# Mutations in an antibody Fv against a YcfA-like protein

Target, a YcfA-like protein from Bacillota: MLLGKWDKLIRDILSENKNLRFDDLSKALIKMGYKEYQPKSGGSHYTYRKEKCMPITLPKQQPMNKAYIELVSNAVKQYLETEG

Starting Fv: VH: QVQLVQSGAEVKKPGASVKVSCKASGYTFTNALIQWVRQAPGQGLEWMGEIYLARGSTEYTENFKDRVTMTRDTSTSTVYMELSSLRSEDTAVYYCARSDLLVEPGLAMSVWGQGTLVTVSS VL: DIQMTQSPSSLSASVGDRVTITCGASENIDDFLNWYQQKPGKAPKLLIYGADNLEDGVPSRFSGSGSGTDFTLTISSLQPEDFATYYCQNYYSIPYTFGQGTKVEIK

Predicted structure:
Amino acid sequence: MLLGKWDKLIRDILSENKNLRFDDLSKALIKMGYKEYQPKSGGSHYTYRKEKCMPITLPKQQPMNKAYIELVSNAVKQYLETEG
Amino acid sequence: QVQLVQSGAEVKKPGASVKVSCKASGYTFTNALIQWVRQAPGQGLEWMGEIYLARGSTEYTENFKDRVTMTRDTSTSTVYMELSSLRSEDTAVYYCARSDLLVEPGLAMSVWGQGTLVTVSS
Amino acid sequence: DIQMTQSPSSLSASVGDRVTITCGASENIDDFLNWYQQKPGKAPKLLIYGADNLEDGVPSRFSGSGSGTDFTLTISSLQPEDFATYYCQNYYSIPYTFGQGTKVEIK
């Protein structure tokens, strides 16, 4: 991911834009070092895991429930404070 | 294990407000939703809205948005639902339920409070 | 809003019967559907999440199927404790609407 695109994605997530899609949140989590795990039965919930971080489960839905946007926004904030 | 304990039954007059509490025990993570569902006598379940515990952000069903307020106190792991301008048709059992956003089933309501009967009569 | 329609509204069955309840969504909700069981005077209990995933502690005689707009809850061999009202719920988009319920009664 180009630095300009990453900066824009981060700003969109931190502003908690309600138009954010599953793919936006997924890209950010993966870029921050989370590994994506698909649901075992081919369902619509994807789990993201990273060492020393709480796991995050995202439903592949639109519109995205804003609580998931806020949850990923918190993960972005933590990433920027420690790694970023 | 996580339990949700709701405040006791209430009797109200039309035009009043009611505030129902829902206290989580067994350690509540801030990455949870509390959803509210009501059930009038002999009727089905009606989704009212939700509150995200980490931020206090809310979503309400359109029917209730002008009369309902959901709040939380993270220090006491307690959620409040206030319904104003009560009418007789608001007589129902009000349930709080918890969804854990960190796992499947995500938005499913896996833990329920015992319910709070609110009776609106003159 | 997404409307959820259950069929039948009620049914009578005997212990040991295979029971099938259907739930239709007014638009595509993928697999974002839950099933709940409710007994009189009690809070609902989650049975199935994501259309076909059995909640921990729920007996294996319960199963769910479907995707898109058509969903089914099946009880393979009805037990005395299964006489209850069953609700489907959309959780694809707010409001997370419920079906009207299906009451399963003793024949």

All structures and binding outcomes were computed rather than measured. Numbering is sequential along each chain, not by an antibody scheme.

In the starting model, the heavy chain lay against a target helix bearing K66, A67, Y68, E70 and L71. The light chain met target S44, H45, the stretch from P59 to Q62, and N65. Each mutant was built on, and compared with, the best design so far, called the incumbent.

## Heavy-chain S57→V/L107→I

The predicted effect of S57→V/L107→I on binding was strongly negative. Heavy-chain S57 had hydrogen-bonded to target E70, and heavy-chain L107 had rested against target N65 and Y68. The mutant could not be placed reliably on the target. Losing the hydroxyl or introducing β-branched side chains may have been responsible, but the mutations were not separated.

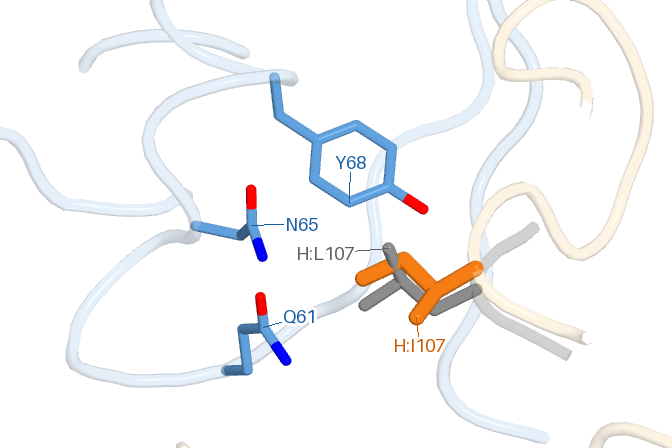
Heavy-chain L107→I, with the old side chain in gray, the new one in orange, and target Q61, N65 and Y68 in blue. The close-ups each come from a single predicted structure, whose polar contacts are dashed; a bond that most other predictions lack is treated as absent in the text.

## Heavy-chain L107→F/light-chain F32→L

L107→F/F32→L rendered the Fv a far stronger predicted binder, and this mutant became the incumbent. Heavy-chain 107, in CDR-H3, shifted from target N65 and Y68 to H45 and P59. Light-chain 32, in CDR-L1, kept target S44 and P59 but released H45, K60 and Q61. Heavy-chain E104 and the G106 backbone gained hydrogen bonds to target H45 and Y68, respectively, while light-chain Y92 moved from target Q61 to Q62. The smaller leucine may have made room for the incoming ring, although neither mutation could be credited alone.

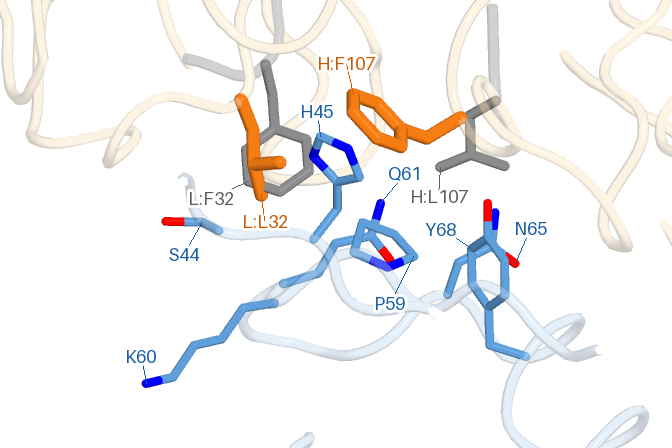
Heavy-chain L107→F and light-chain F32→L with target S44, H45, P59, N65 and Y68.

## Heavy-chain G106→V

With G106→V, affinity was expected to decrease. The glycine backbone had hydrogen-bonded to target Y68, whereas valine only grazed target T57. Heavy-chain F107 gained packing on target T57, L58 and Y68, but heavy-chain E104 lost its bond to target H45. Glycine may permit a loop conformation that valine disfavors.

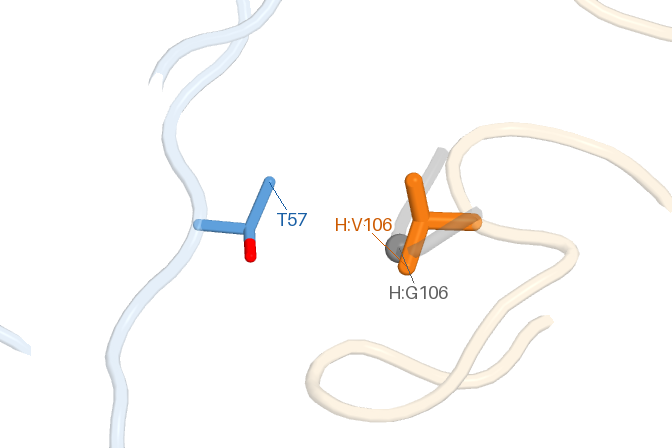
Heavy-chain G106→V beside target T57.

## Light-chain N53→E

After N53→E, the Fv was predicted to hold the target about as tightly as the incumbent, which was retained. This CDR-L2 residue traded a hydrogen bond with target S41 for glancing contact with P39, K40, S41 and H45. Heavy-chain E104 again lost its bond to target H45, suggesting that neither bond was essential.

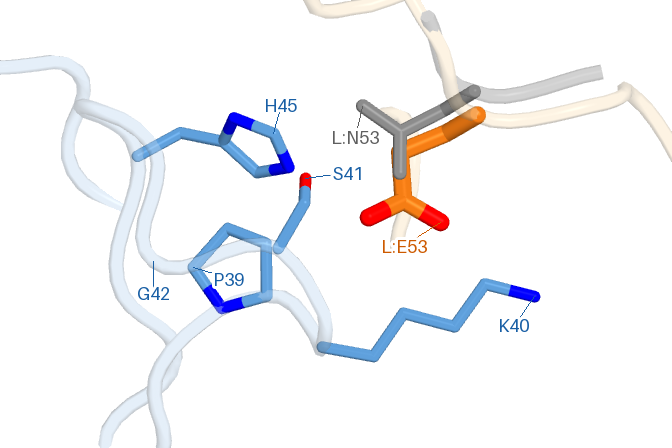
Light-chain N53→E near target P39, K40, S41 and H45.

## Light-chain L32→Q

With L32→Q, the modelled association deteriorated sharply. Leucine had packed against target S44 and P59, and no dependable binding arrangement emerged for glutamine. A polar amide was probably a poor partner for the nonpolar proline ring.

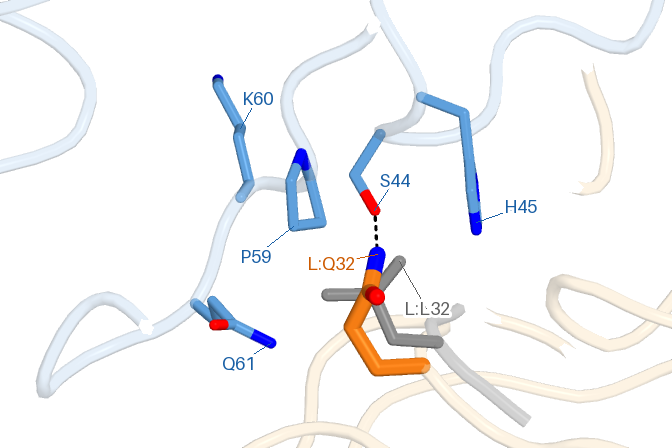
Light-chain L32→Q with target S44, H45, P59, K60 and Q61.

## Heavy-chain V103→I

For V103→I, predicted binding was lower. Both side chains made only marginal contact with target T57. Heavy-chain E104 lost its bond to target H45, but that had also happened in the neutral light-chain N53→E mutant, so the contacts did not explain the decline.

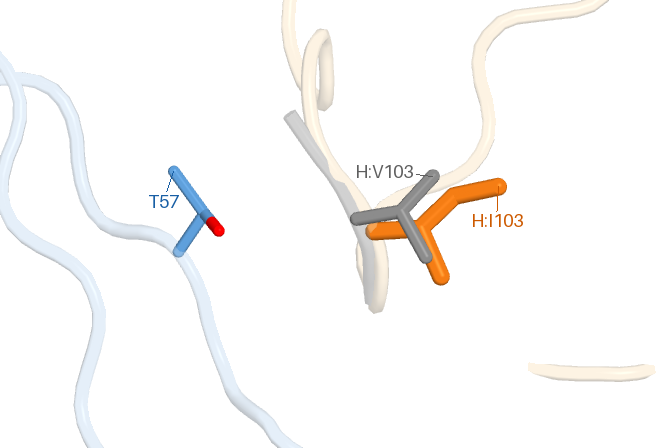
Heavy-chain V103→I beside target T57.

## Light-chain Y92→W

The computed effect of Y92→W on binding was strongly negative. This CDR-L3 tyrosine had lain against target Q62, and the mutant yielded no trustworthy complex. The larger indole may not have fitted beside the target loop.

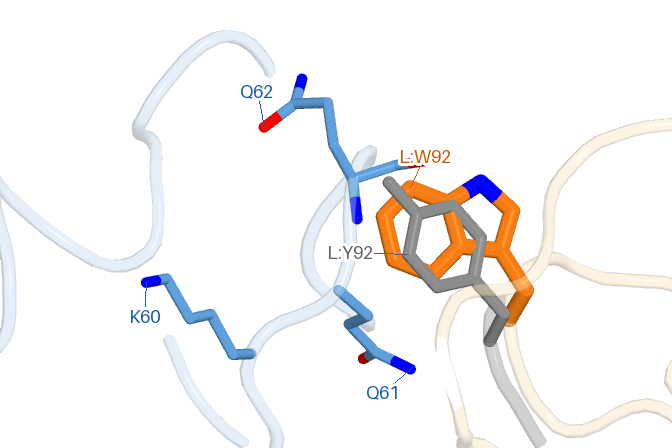
Light-chain Y92→W with target K60, Q61 and Q62.

## Heavy-chain A54→K/F107→L

A54→K/F107→L made the Fv a weaker predicted binder. Alanine had no stable target contact, and lysine merely brushed target N74. Restoring leucine at heavy-chain 107 exchanged packing on target H45 and P59 for Y68. Light-chain Y91 gained contact with target H45, while heavy-chain E104 lost its bond there. Removal of the ring seemed the likelier cause, but a cost from the lysine could not be excluded.

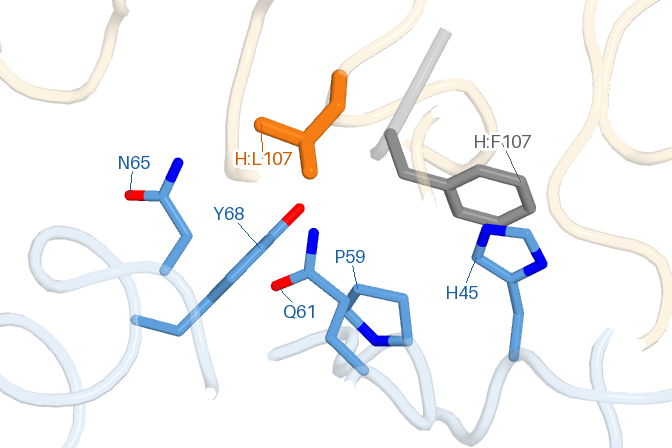
Heavy-chain F107→L with target H45, P59 and Y68.

## Light-chain L32→R

With L32→R, affinity was expected to fall steeply. The mutant's position on the target was too uncertain to assign contacts. Arginine's length and charge presumably suited the space beside target S44 and P59 less well than the compact, nonpolar leucine.

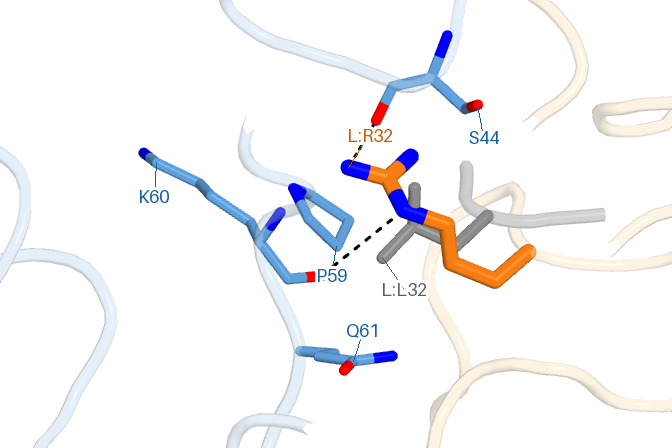
Light-chain L32→R with target S44, P59, K60 and Q61.

## Heavy-chain G106→V/light-chain L32→Q

After G106→V/L32→Q, the Fv was predicted to hold the target far more loosely than the incumbent. The glycine had bonded to target Y68 and the leucine had covered target S44 and P59, but their replacements gave no reliable complex. Each mutation had been unfavorable alone, and there was no sign that they compensated for each other.

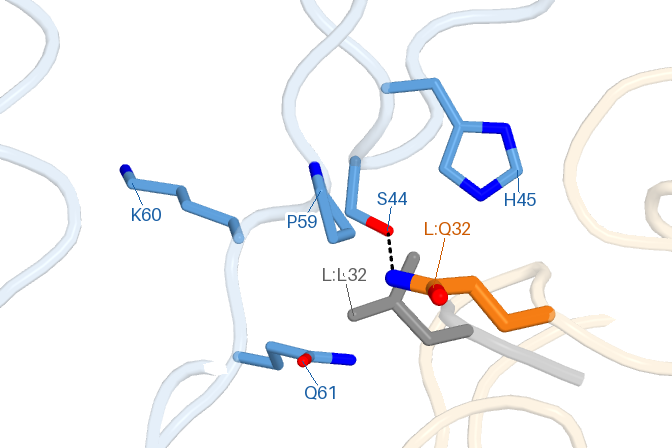
Light-chain L32→Q from the double mutant, with target S44, H45 and P59.

## Heavy-chain L101→M

With L101→M, the modelled association improved, and this mutant became the incumbent. Methionine preserved leucine's packing on target Y68 and L71, added A67, and formed a backbone-to-backbone hydrogen bond with target T57. Its flexible, unbranched side chain may have fitted the helix while letting the CDR-H3 backbone approach the neighboring strand.

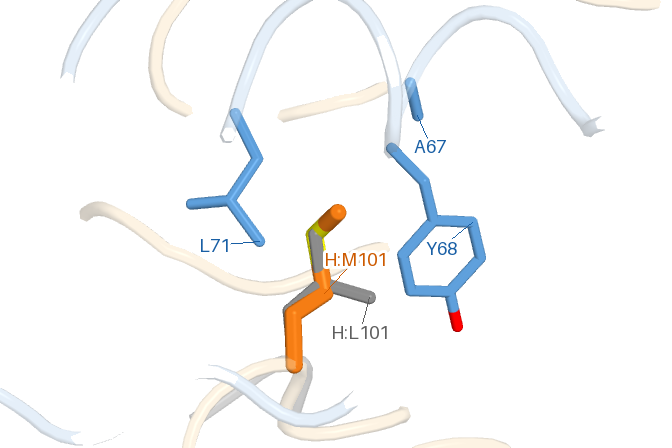
Heavy-chain L101→M with target A67, Y68 and L71.

## Light-chain L32→Q in the heavy-chain M101 background

For L32→Q, computed binding was much lower. Glutamine hydrogen-bonded to target S44 but gave up leucine's packing on S44, P59 and Q61. Light-chain I94 also lost contact with target N65. Neither the new bond nor extra packing by heavy-chain F107 and light-chain Y92 appeared to repay these losses.

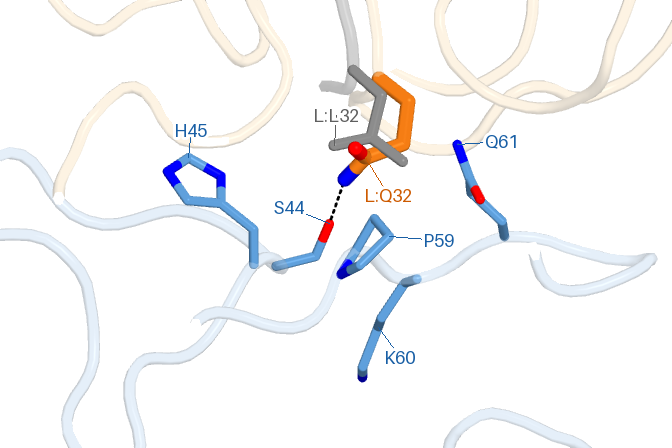
Light-chain L32→Q with target S44, P59 and Q61.

## Heavy-chain L102→A

The predicted effect of L102→A on binding was positive, and the mutation was carried forward. Leucine had leaned on target M54, whereas alanine sat against P55. Light-chain N53 gained a hydrogen bond to target S41, and heavy-chain G106 lost its bond to target Y68. The smaller side chain may have let CDR-H3 settle more comfortably, although the contacts alone showed no clear advantage.

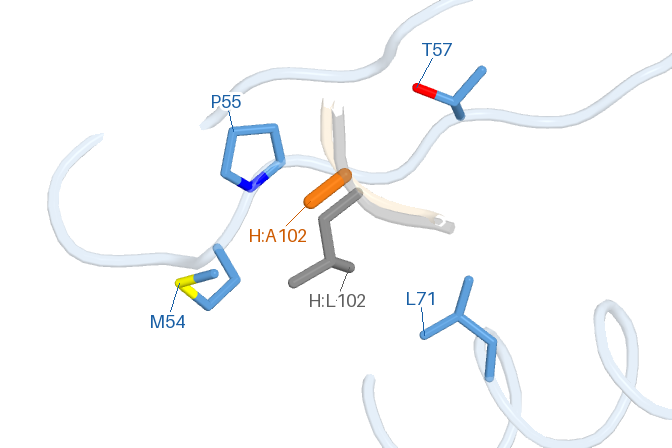
Heavy-chain L102→A with target M54, P55, T57 and L71.

## Heavy-chain S57→Y/light-chain N53→S

S57→Y/N53→S left the Fv a far weaker predicted binder. Tyrosine packed against target K66 and E70 in place of serine's hydrogen bond to E70. Elsewhere in CDR-H2, heavy-chain Y52 lost target L71, and heavy-chain R55 and T58 lost their bonds to target N74 and K66. Light-chain 53 gave up its bond to target S41 and only skimmed H45. The losses along the helix suggested that tyrosine displaced CDR-H2, but its contribution was not isolated.

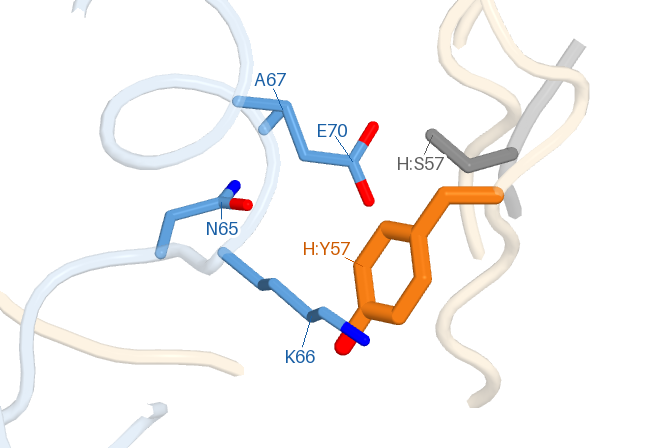
Heavy-chain S57→Y with target N65, K66, A67 and E70.

## Light-chain L32→Q in the heavy-chain M101/A102 background

With L32→Q, affinity was expected to decrease. A hydrogen bond to the backbone of target K60 replaced leucine's packing on S44, P59 and K60. The penalty was smaller than in earlier backgrounds, but a polar bond again seemed an inadequate substitute for nonpolar contact.

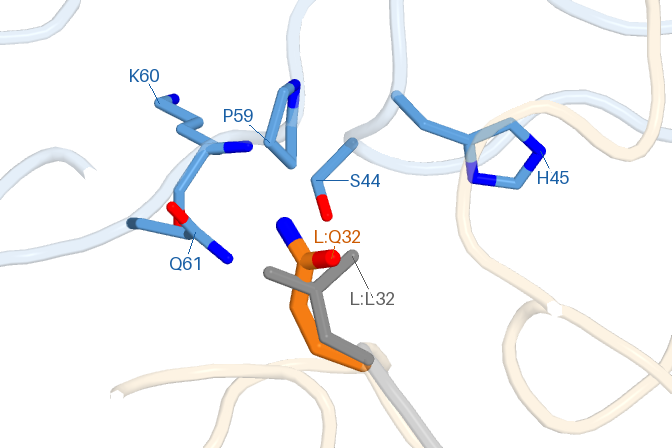
Light-chain L32→Q with target S44, P59 and K60.

## The final design and the target's preferences

The best design combined heavy-chain L101→M/L102→A/L107→F with light-chain F32→L. It was predicted to bind far better than the starting Fv, with a confidently modelled interface.

Final Fv: VH: QVQLVQSGAEVKKPGASVKVSCKASGYTFTNALIQWVRQAPGQGLEWMGEIYLARGSTEYTENFKDRVTMTRDTSTSTVYMELSSLRSEDTAVYYCARSDMAVEPGFAMSVWGQGTLVTVSS VL: DIQMTQSPSSLSASVGDRVTITCGASENIDDLLNWYQQKPGKAPKLLIYGADNLEDGVPSRFSGSGSGTDFTLTISSLQPEDFATYYCQNYYSIPYTFGQGTKVEIK

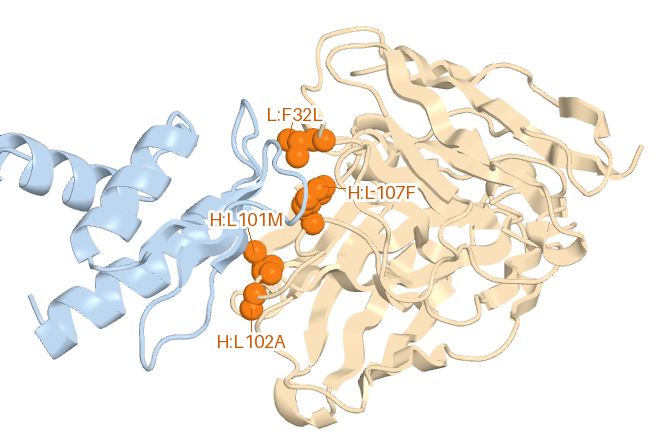
The final complex, with the target in pale blue, the Fv in pale orange and the side chains that differ from the start as orange spheres.

The predictions favored nonpolar packing around target H45 and P59, supplied by phenylalanine at heavy-chain 107 paired with leucine at light-chain 32. They also favored a flexible methionine at heavy-chain 101 against target A67, Y68 and L71, and a small alanine at heavy-chain 102 against target P55. Around this core, the preferred design kept hydrogen bonds from heavy-chain E50 and S57 to target N65 and E70, and from light-chain D31 to target S44. It also kept a salt bridge from heavy-chain R55 to target E16.

The predictions argued most consistently against polar or charged replacements at light-chain 32, even when these made a hydrogen bond. They also disfavored added bulk at heavy-chain V103 and G106 and at light-chain Y92. Heavy-chain S57 appeared best left small and polar, although it was replaced only in double mutants.